# Mutating a nanobody against a Sphingomonas head-tail adaptor protein

The target is the head-tail adaptor protein from Sphingomonas: MARASLATRLRERVVIQRNDRTKSGTGFVSKWVDVAPVFAEVLPIKGGGEAFAQGIQRQTEFFRVTLRFRSDVTPQHRLIWKKRGGVDQALDIRTCADPDNRGEALLIHAETGVPA

The starting nanobody, numbered sequentially like the target, is: QVQLQESGGGSVQAGGSLTLSCAASGYDLGYALIGWFRQAPGKENEGVAAIWSGTGITTYADSVKGRFTISRDNAKDTVYLRMNSLKPEDTAIYYCASLVFDLDGLDVDLYWGQGTQVTVSS

Backbone model:
């Protein structure tokens, strides 16, 4: 079998968060707020990323995240991966697309961020 | 076919400025992390700055923060490195490099340009 169906691959618990920024004096106050819990496929990306991380992106790992299509997720959002038996992992969204333009899935390339 | 073409290198006095360009073709820049690396004589290759071309999110090496700025013009498929307050230790061959993420797989492909010389004299 080349690939399992989307429904059988979406087994990880993920919370989508948005960053709310409000003006405060001459600057901004920001906080992450939950938008929705979703199920996702979260898979590590391997390859040239380690070479590219040396010197500029230390300790960064890349993940491919797949969830059901929705039009309200942007790179300004982030994902909180609710890992089984582990500490929550923030994943910062770096690319976000409907890979075949069929309205079925949202494909995200993410990198590890600062835990919530 | 992926191609990266650097330009803008040259010689400058310490304290001066240069802007490097990296023209990219043959792939969708929305799925790429593009960066600059440099190699001085007798030293290992080091990362300088990177930008996610789709989102504009940037990262800098500590040695260049505050002096160098990476930016993009997606209409021209070009990434820029503006280098200000140049020092002799910035002398190196500067390489454009790109990670291109596969939409169908879990691999990334790494591509390199040919390099452009930057020389900063005292």
């Amino acid at each position: 079998m080349a690939r399992a169906s989307l429904a059988t691959r979406l087994r990880e618990r993920v919370v989508i968060q948005r960053n709310d920024r409000t003006k405060s004096g001459t600057g901004f106050v920001s906080k992450w707020v939950d938008v929705a819990p979703v199920f996702a496929e979260v898979l590590p990306i391997k390859g040239g990323g380690e070479a590219f991380a040396q010197g500029i992106q230390r300790q960064t790992e890349f993940f491919r995240v797949t969830l059901r299509f929705r039009s309200d997720v942007t790179p300004q959002h982030r994902l909180i991966w609710k890992k089984r038996g582990g500490v929550d992992q923030a994943l910062d969204i770096r690319t976000c697309a409907d890979p075949d333009n069929r309205g079925e899935a949202l494909l995200i390339h993410a990198e590890t961020g600062v835990p919530a | 076919q992926v191609q990266l073409q650097e330009s803008g290198g040259g010689s400058v006095q310490a304290g001066g400025s240069l802007t490097l360009s990296c023209a990219a073709s043959g792939y969708d820049l929305g799925y790429a992390l593009i960066g600059w690396f440099r190699q001085a004589p007798g030293k290992e290759n080091e990362g300088v700055a990177a930008i996610w071309s789709g989102t504009g999110i940037t990262t800098y090496a500590d040695s260049v923060k505050g002096r160098f700025t990476i930016s993009r013009d997606n209409a021209k498929d070009t990434v820029y490195l503006r280098m200000n307050s140049l020092k002799p230790e910035d002398t190196a061959i500067y390489y454009c490099a790109s990670l291109v993420f596969d939409l169908d797989g879990l691999d990334v492909d790494l591509y390199w340009g040919q390099g452009t010389q930057v020389t900063v004299s005292s």

Nothing here comes from a binding measurement; every structure and every effect is a prediction.

## Glycine 30 to arginine, glycine 105 to threonine, leucine 106 to aspartate

With these three mutations the nanobody is predicted to bind more tightly, and the variant becomes the best design so far. In CDR1, Arg30 only grazes target Thr95, as the glycine did. In CDR3, Thr105 keeps a backbone hydrogen bond to target Arg64. Asp106 gives up packing on target Leu43 and Arg64 but keeps the main-chain bond with target Lys46. An acid may suit these basic neighbours, though no single mutation can take the credit.

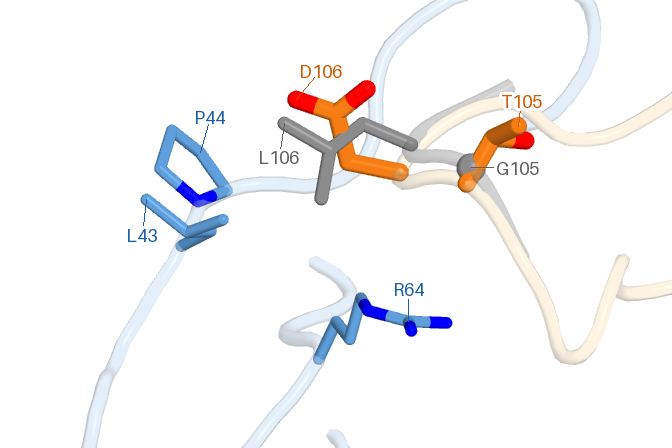
Leucine 106 to aspartate and glycine 105 to threonine, with old side chains gray, new ones orange, and target Leu43, Pro44 and Arg64 blue. The close-ups each come from a single predicted structure, whose polar contacts are dashed; the description keeps to bonds found in a majority of the models.

## Tryptophan 52 to serine, threonine 55 to serine, aspartate 104 to glycine

This variant is predicted to bind far more weakly and is dropped. In CDR2, Trp52 lay against target Phe62, Arg94, Thr95 and Glu111, hydrogen bonding to the last, while Thr55 touched target Pro75. Asp104 in CDR3 made little contact. The variant has no reliable pose, so its contacts cannot be read, but losing the broad indole ring is my first suspect.

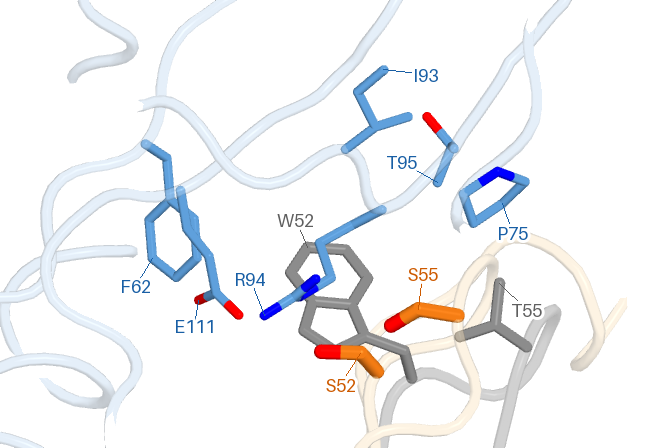
Tryptophan 52 to serine and threonine 55 to serine, overlaid on the earlier pose, with target Phe62, Pro75, Arg94, Thr95 and Glu111.

## Leucine 99 to tyrosine

Tyrosine at this CDR3 position is expected to hurt. Leu99 fits against target Gly48, Gly49, Phe52 and Phe62. Tyr99 keeps the first three but loses Phe62, as does the binder's Leu33. The long, flat ring probably fits less well than a branched side chain, and the leucine stays.

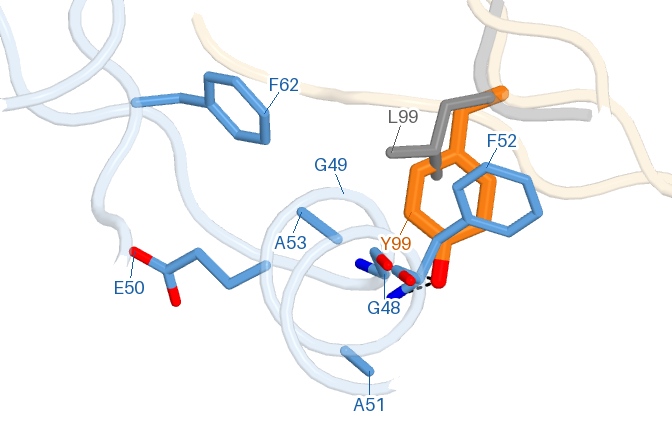
Leucine 99 to tyrosine beside target Gly48, Gly49, Phe52 and Phe62.

## Threonine 59 to alanine, serine 98 to glutamate, threonine 105 to isoleucine

The combination is predicted to bind worse and is set aside. Thr59 in CDR2 rested on target Ile56 and Gln57 and hydrogen bonded to the glutamine; alanine has no hydroxyl and scarcely reaches either. That is the clearest loss, although Glu98 and Ile105, whose contacts are unchanged, may share the blame.

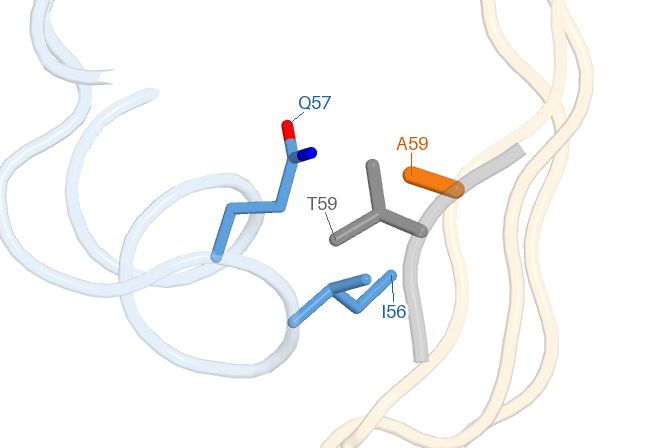
Threonine 59 to alanine beside target Ile56 and Gln57.

## Aspartate 106 to tyrosine

This mutation is predicted to be damaging, so Asp106 remains. The tyrosine gains packing on target Arg3 and Arg64 and a hydrogen bond to target Arg9. However, binder positions 106 and 108 both lose their main-chain bonds with target Lys46. The ring seems to buy its contacts by pulling CDR3 out of its backbone pairing.

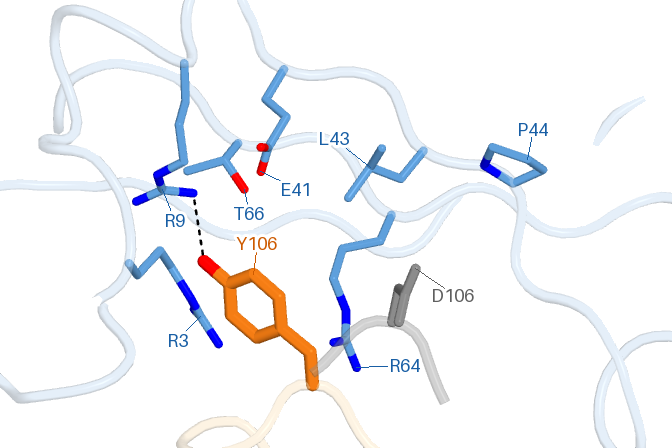
Aspartate 106 to tyrosine among target Arg3, Arg9, Leu43 and Arg64.

## Glycine 35 to proline, aspartate 102 to asparagine, aspartate 107 to glutamine

Together these are predicted to be tolerated, without a gain, and are not kept. Pro35 loses the glycine's faint contact with target Phe52, and Asn102 loses a backbone bond to target Arg64. Gln107, like the aspartate, only brushes target Ile45 and Lys46. Neither CDR3 charge appears essential in this setting.

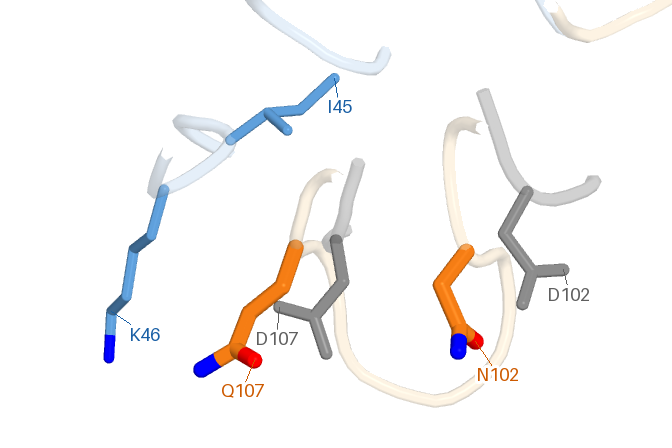
Aspartate 107 to glutamine and aspartate 102 to asparagine, with target Ile45 and Lys46.

## Leucine 99 to valine

Weaker binding is predicted with valine, and the leucine is retained. Val99 still touches target Gly49 and Phe52 but falls short of Gly48 and Phe62. Both valine and tyrosine lose Phe62, which suggests that bridging the two target phenylalanines is what leucine does well.

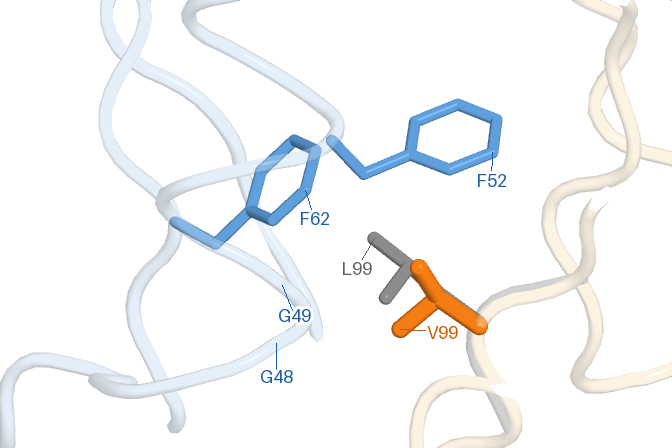
Leucine 99 to valine beside target Gly48, Gly49, Phe52 and Phe62.

## Phenylalanine 101 to tyrosine, threonine 105 to aspartate, leucine 110 to phenylalanine

These CDR3 mutations are expected to hurt badly and are discarded. Tyr101 keeps target Ile45 and His109 but loses Phe62, perhaps because the hydroxyl shifts the ring. Asp105 keeps its backbone bond to target Arg64, although the binder's Leu103 loses its own. Phe110 still covers target Gly48 and Phe52. The contacts do not fully explain so large a drop.

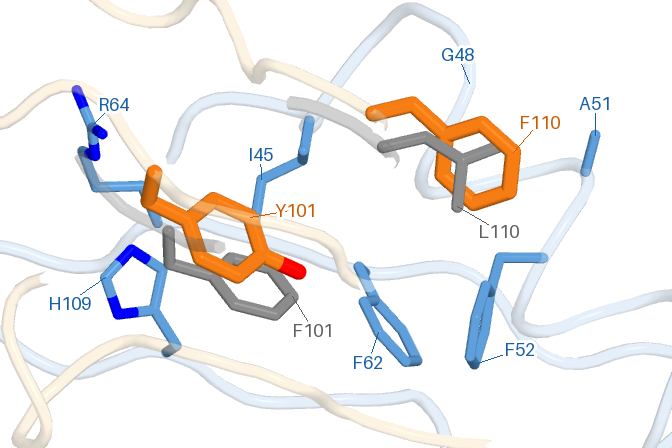
Phenylalanine 101 to tyrosine and leucine 110 to phenylalanine, with target Ile45, Gly48, Phe52, Phe62 and His109.

## Threonine 55 to asparagine, aspartate 106 to threonine, valine 108 to alanine

Predicted binding is about the same, so the best design so far stands. Asn55 stays on target Pro75 and adds a hydrogen bond to the backbone of target Arg94. Thr106 packs against target Leu43 and Arg64. Ala108 sheds the valine's packing but makes main-chain bonds with target Lys46 and Gly48. Gains and losses may be cancelling.

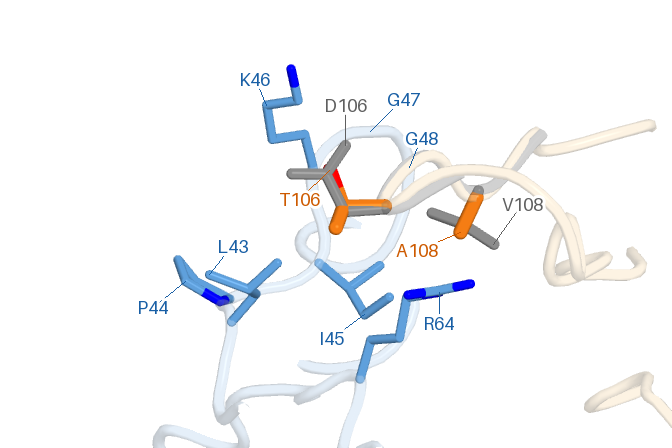
Valine 108 to alanine and aspartate 106 to threonine along target Leu43 to Gly48, with Arg64.

## Aspartate 107 to tyrosine

Here the nanobody is predicted to bind better, and Tyr107 joins the best design so far. The aspartate hardly met the target, whereas the ring lies on target Lys46 and Gly47. Lysine's aliphatic stem and glycine's bare backbone make good surfaces for an aromatic group. The binder's Asp106 also gains a salt bridge with Lys46, and these gains apparently outweigh Thr59 letting go of target Gln57.

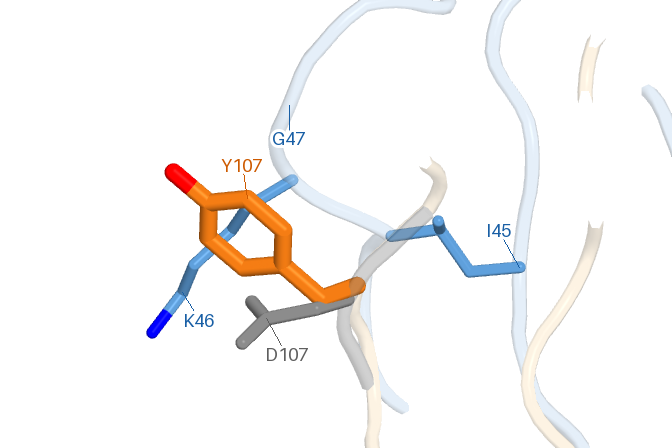
Aspartate 107 to tyrosine beside target Ile45, Lys46 and Gly47.

## Leucine 99 to valine, with Tyr107 present

On this background, valine is again predicted to bind more weakly and is not kept. It misses target Gly48 and Phe62 as before, and the binder's Asp106 loses its salt bridge. The repeat supports the idea that this position needs leucine's reach.

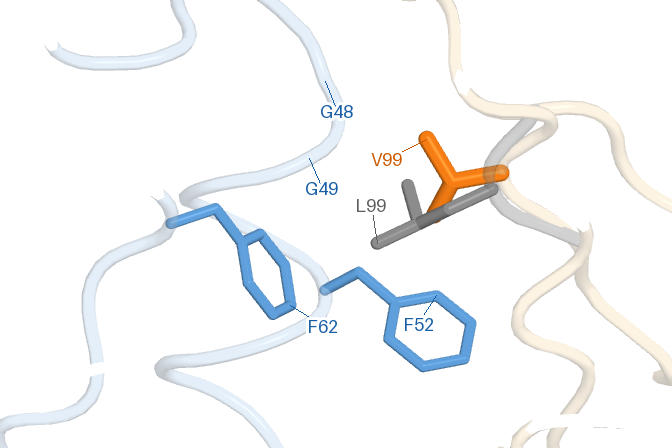
Leucine 99 to valine with target Gly48, Gly49, Phe52 and Phe62.

## Tyrosine 31 to histidine, glycine 35 to leucine, aspartate 102 to glutamate

This set is predicted to be damaging and is left behind. In CDR1, His31 trades the tyrosine's packing on target Thr95 and Ala97 for hydrogen bonds to target Thr95 and His109. Glu102 gains a backbone bond to target Arg64. Leu35 reaches target Phe52, but the framework's Phe37 loses target Phe52, Gly55 and Ile56. The leucine may be crowding out a better contact, though the mutations cannot be separated.

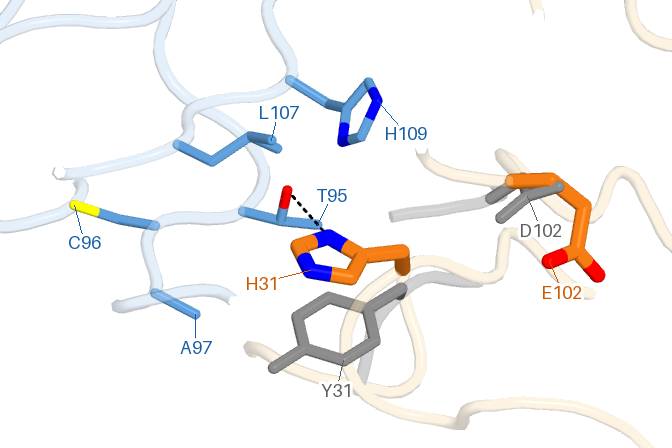
Tyrosine 31 to histidine and aspartate 102 to glutamate, with target Thr95, Ala97, Leu107 and His109.

## Aspartate 104 to arginine

The charge reversal is predicted to be tolerated but brings no benefit, so Asp104 stays. The aspartate made a backbone hydrogen bond to target Arg3; the arginine loses it and only skims target Arg64. This CDR3 side chain probably contributes little either way.

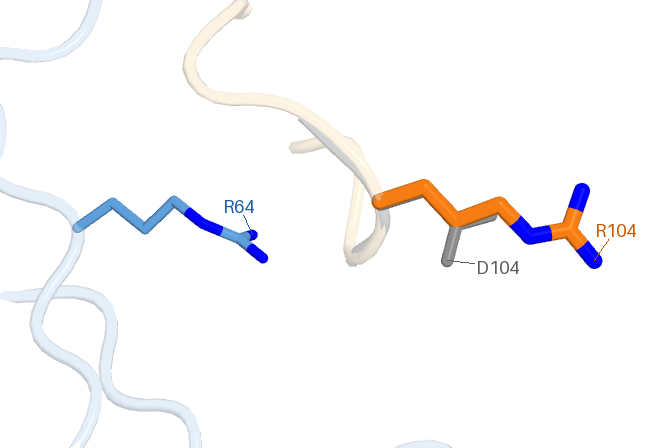
Aspartate 104 to arginine near target Arg64.

## Valine 108 to alanine

Alone, and beside Tyr107, this mutation is predicted to be advantageous, giving a new best design so far. Ala108 loses packing on target Ile45 but keeps both main-chain bonds with target Lys46 and Gly48. The binder's Asp106 now also packs on Lys46, and its Ala50 reaches target Ile56. A smaller side chain may let the surfaces settle closer. The earlier neutral variant had different residues at 55, 106 and 107, which could have hidden this benefit.

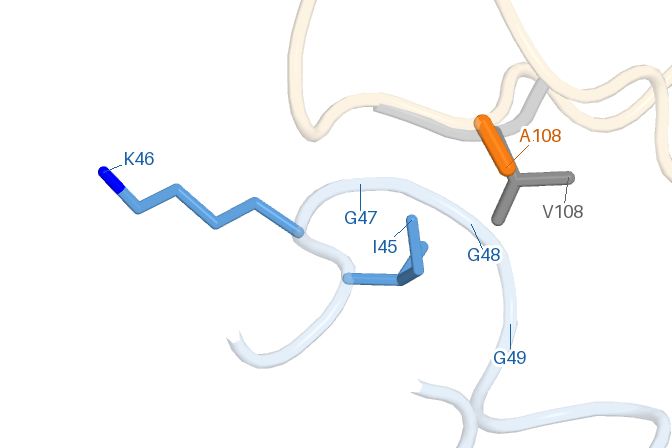
Valine 108 to alanine along target Ile45 to Gly49.

## Threonine 55 to aspartate, aspartate 106 to lysine, leucine 110 to lysine

Much weaker binding is predicted for this variant, which goes no further. Lys106 keeps its packing and backbone bond but loses the salt bridge, placing a positive charge beside target Lys46. Lys110 loses target Gly48 and brings a charge toward the hydrophobic target Phe52. Asp55 all but leaves target Pro75. Any of the three could contribute.

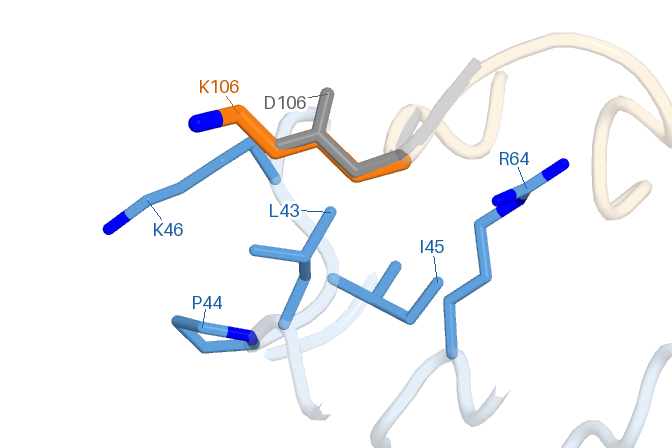
Aspartate 106 to lysine with target Leu43, Lys46 and Arg64.

## Tryptophan 52 to aspartate, serine 98 to threonine, aspartate 106 to asparagine

The variant is predicted to bind far worse and is rejected. Asp52 forms salt bridges with target Arg58 and Arg94, but loses target Phe62 and Thr95 and sits near the like charge of target Glu111. Asn106 loses the salt bridge with target Lys46 while gaining a bond to the backbone of target Pro44. Thr98 makes no lasting contact. Both variants lacking Trp52 fare very poorly, which implicates the ring without isolating it.

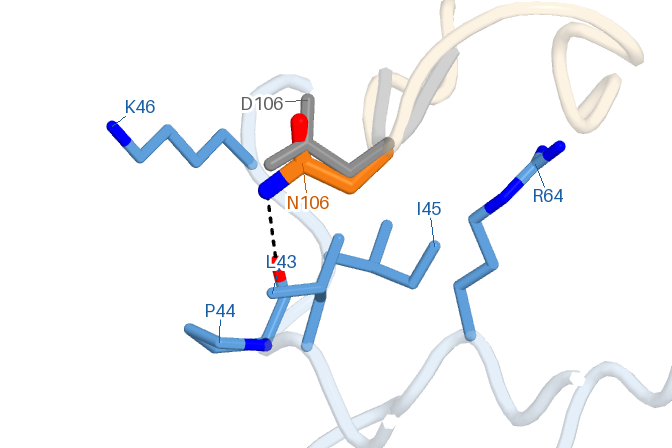
Aspartate 106 to asparagine with target Leu43, Pro44, Lys46 and Arg64.

## Phenylalanine 101 to aspartate

An acid here is expected to hurt, so Phe101 is kept. Asp101 gains a salt bridge with target Arg64 and a hydrogen bond to target His109, but abandons target Ile45 and Phe62. The binder's Trp52 also loses its bond to target Glu111. The new polar contacts seemingly cannot repay the lost hydrophobic packing.

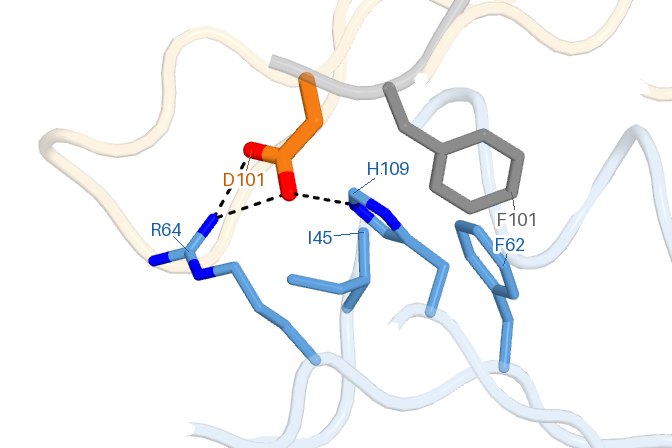
Phenylalanine 101 to aspartate among target Ile45, Phe62, Arg64 and His109.

## Leucine 33 to tyrosine

This CDR1 mutation is predicted to bind about as well and is not adopted. Tyr33 keeps the leucine's contacts with target Phe52 and Phe62 and adds a hydrogen bond to target Gln57. Small losses elsewhere, such as the binder's Ala50 leaving target Ile56, may offset that.

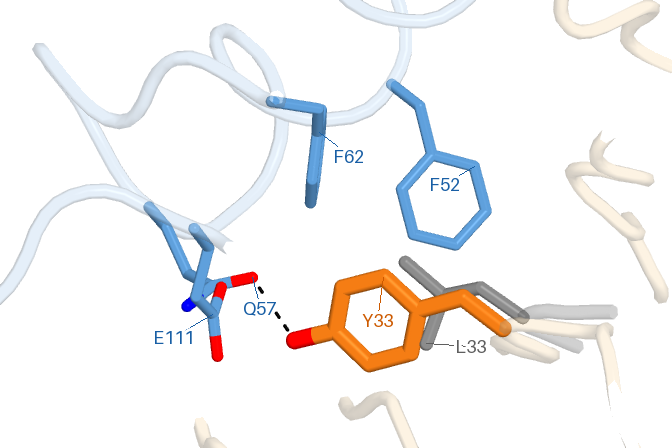
Leucine 33 to tyrosine beside target Phe52, Gln57 and Phe62.

## Leucine 33 to valine

Valine is likewise predicted to be tolerated, and Leu33 stays. Val33 holds target Phe52 but no longer reaches Phe62. Position 33 appears forgiving about size, perhaps because other binder residues already cover Phe62.

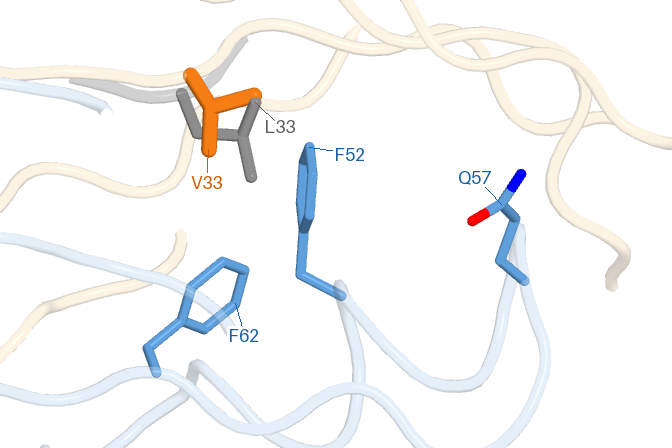
Leucine 33 to valine beside target Phe52, Gln57 and Phe62.

## The resulting design

The best design overall carries Arg30, Thr105, Asp106, Tyr107 and Ala108. It is predicted to bind far more tightly than the starting nanobody, and its interface is modelled with confidence.

Its sequence is: QVQLQESGGGSVQAGGSLTLSCAASGYDLRYALIGWFRQAPGKENEGVAAIWSGTGITTYADSVKGRFTISRDNAKDTVYLRMNSLKPEDTAIYYCASLVFDLDTDYADLYWGQGTQVTVSS

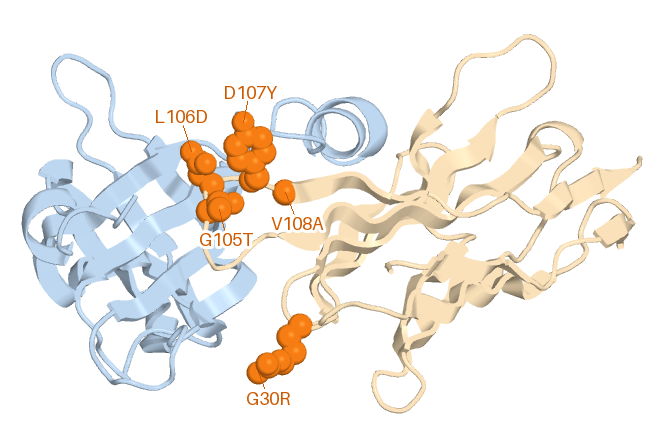
The whole complex, with the target pale blue, the binder pale orange and the mutated side chains as orange spheres.

## What this target wants from a binder

The predictions favor hydrophobic cover for target Phe52 and Phe62. Binder Leu99 bridges the two, and Phe101 joins Phe62 to target Ile45 and His109. Trp52 spans target Phe62, Arg94, Thr95 and Glu111, although it was only replaced alongside other mutations. Binder Tyr31, Phe37, Thr59 and Leu110 add supporting contacts, while positions 33 and 104 accept varied side chains.

They also favor CDR3 pairing its backbone with target Lys46 and Gly48. That stretch does best with aspartate at 106 beside the lysine, tyrosine at 107 over target Lys46 and Gly47, and a small alanine at 108.

The changes to avoid, on these predictions, are a shorter or bulkier residue at 99, a large ring at 106 that disrupts the pairing, and probably a positive charge at 106 or 110. Trading aromatic packing for a salt bridge is also disfavored, clearly at 101 and probably at 52.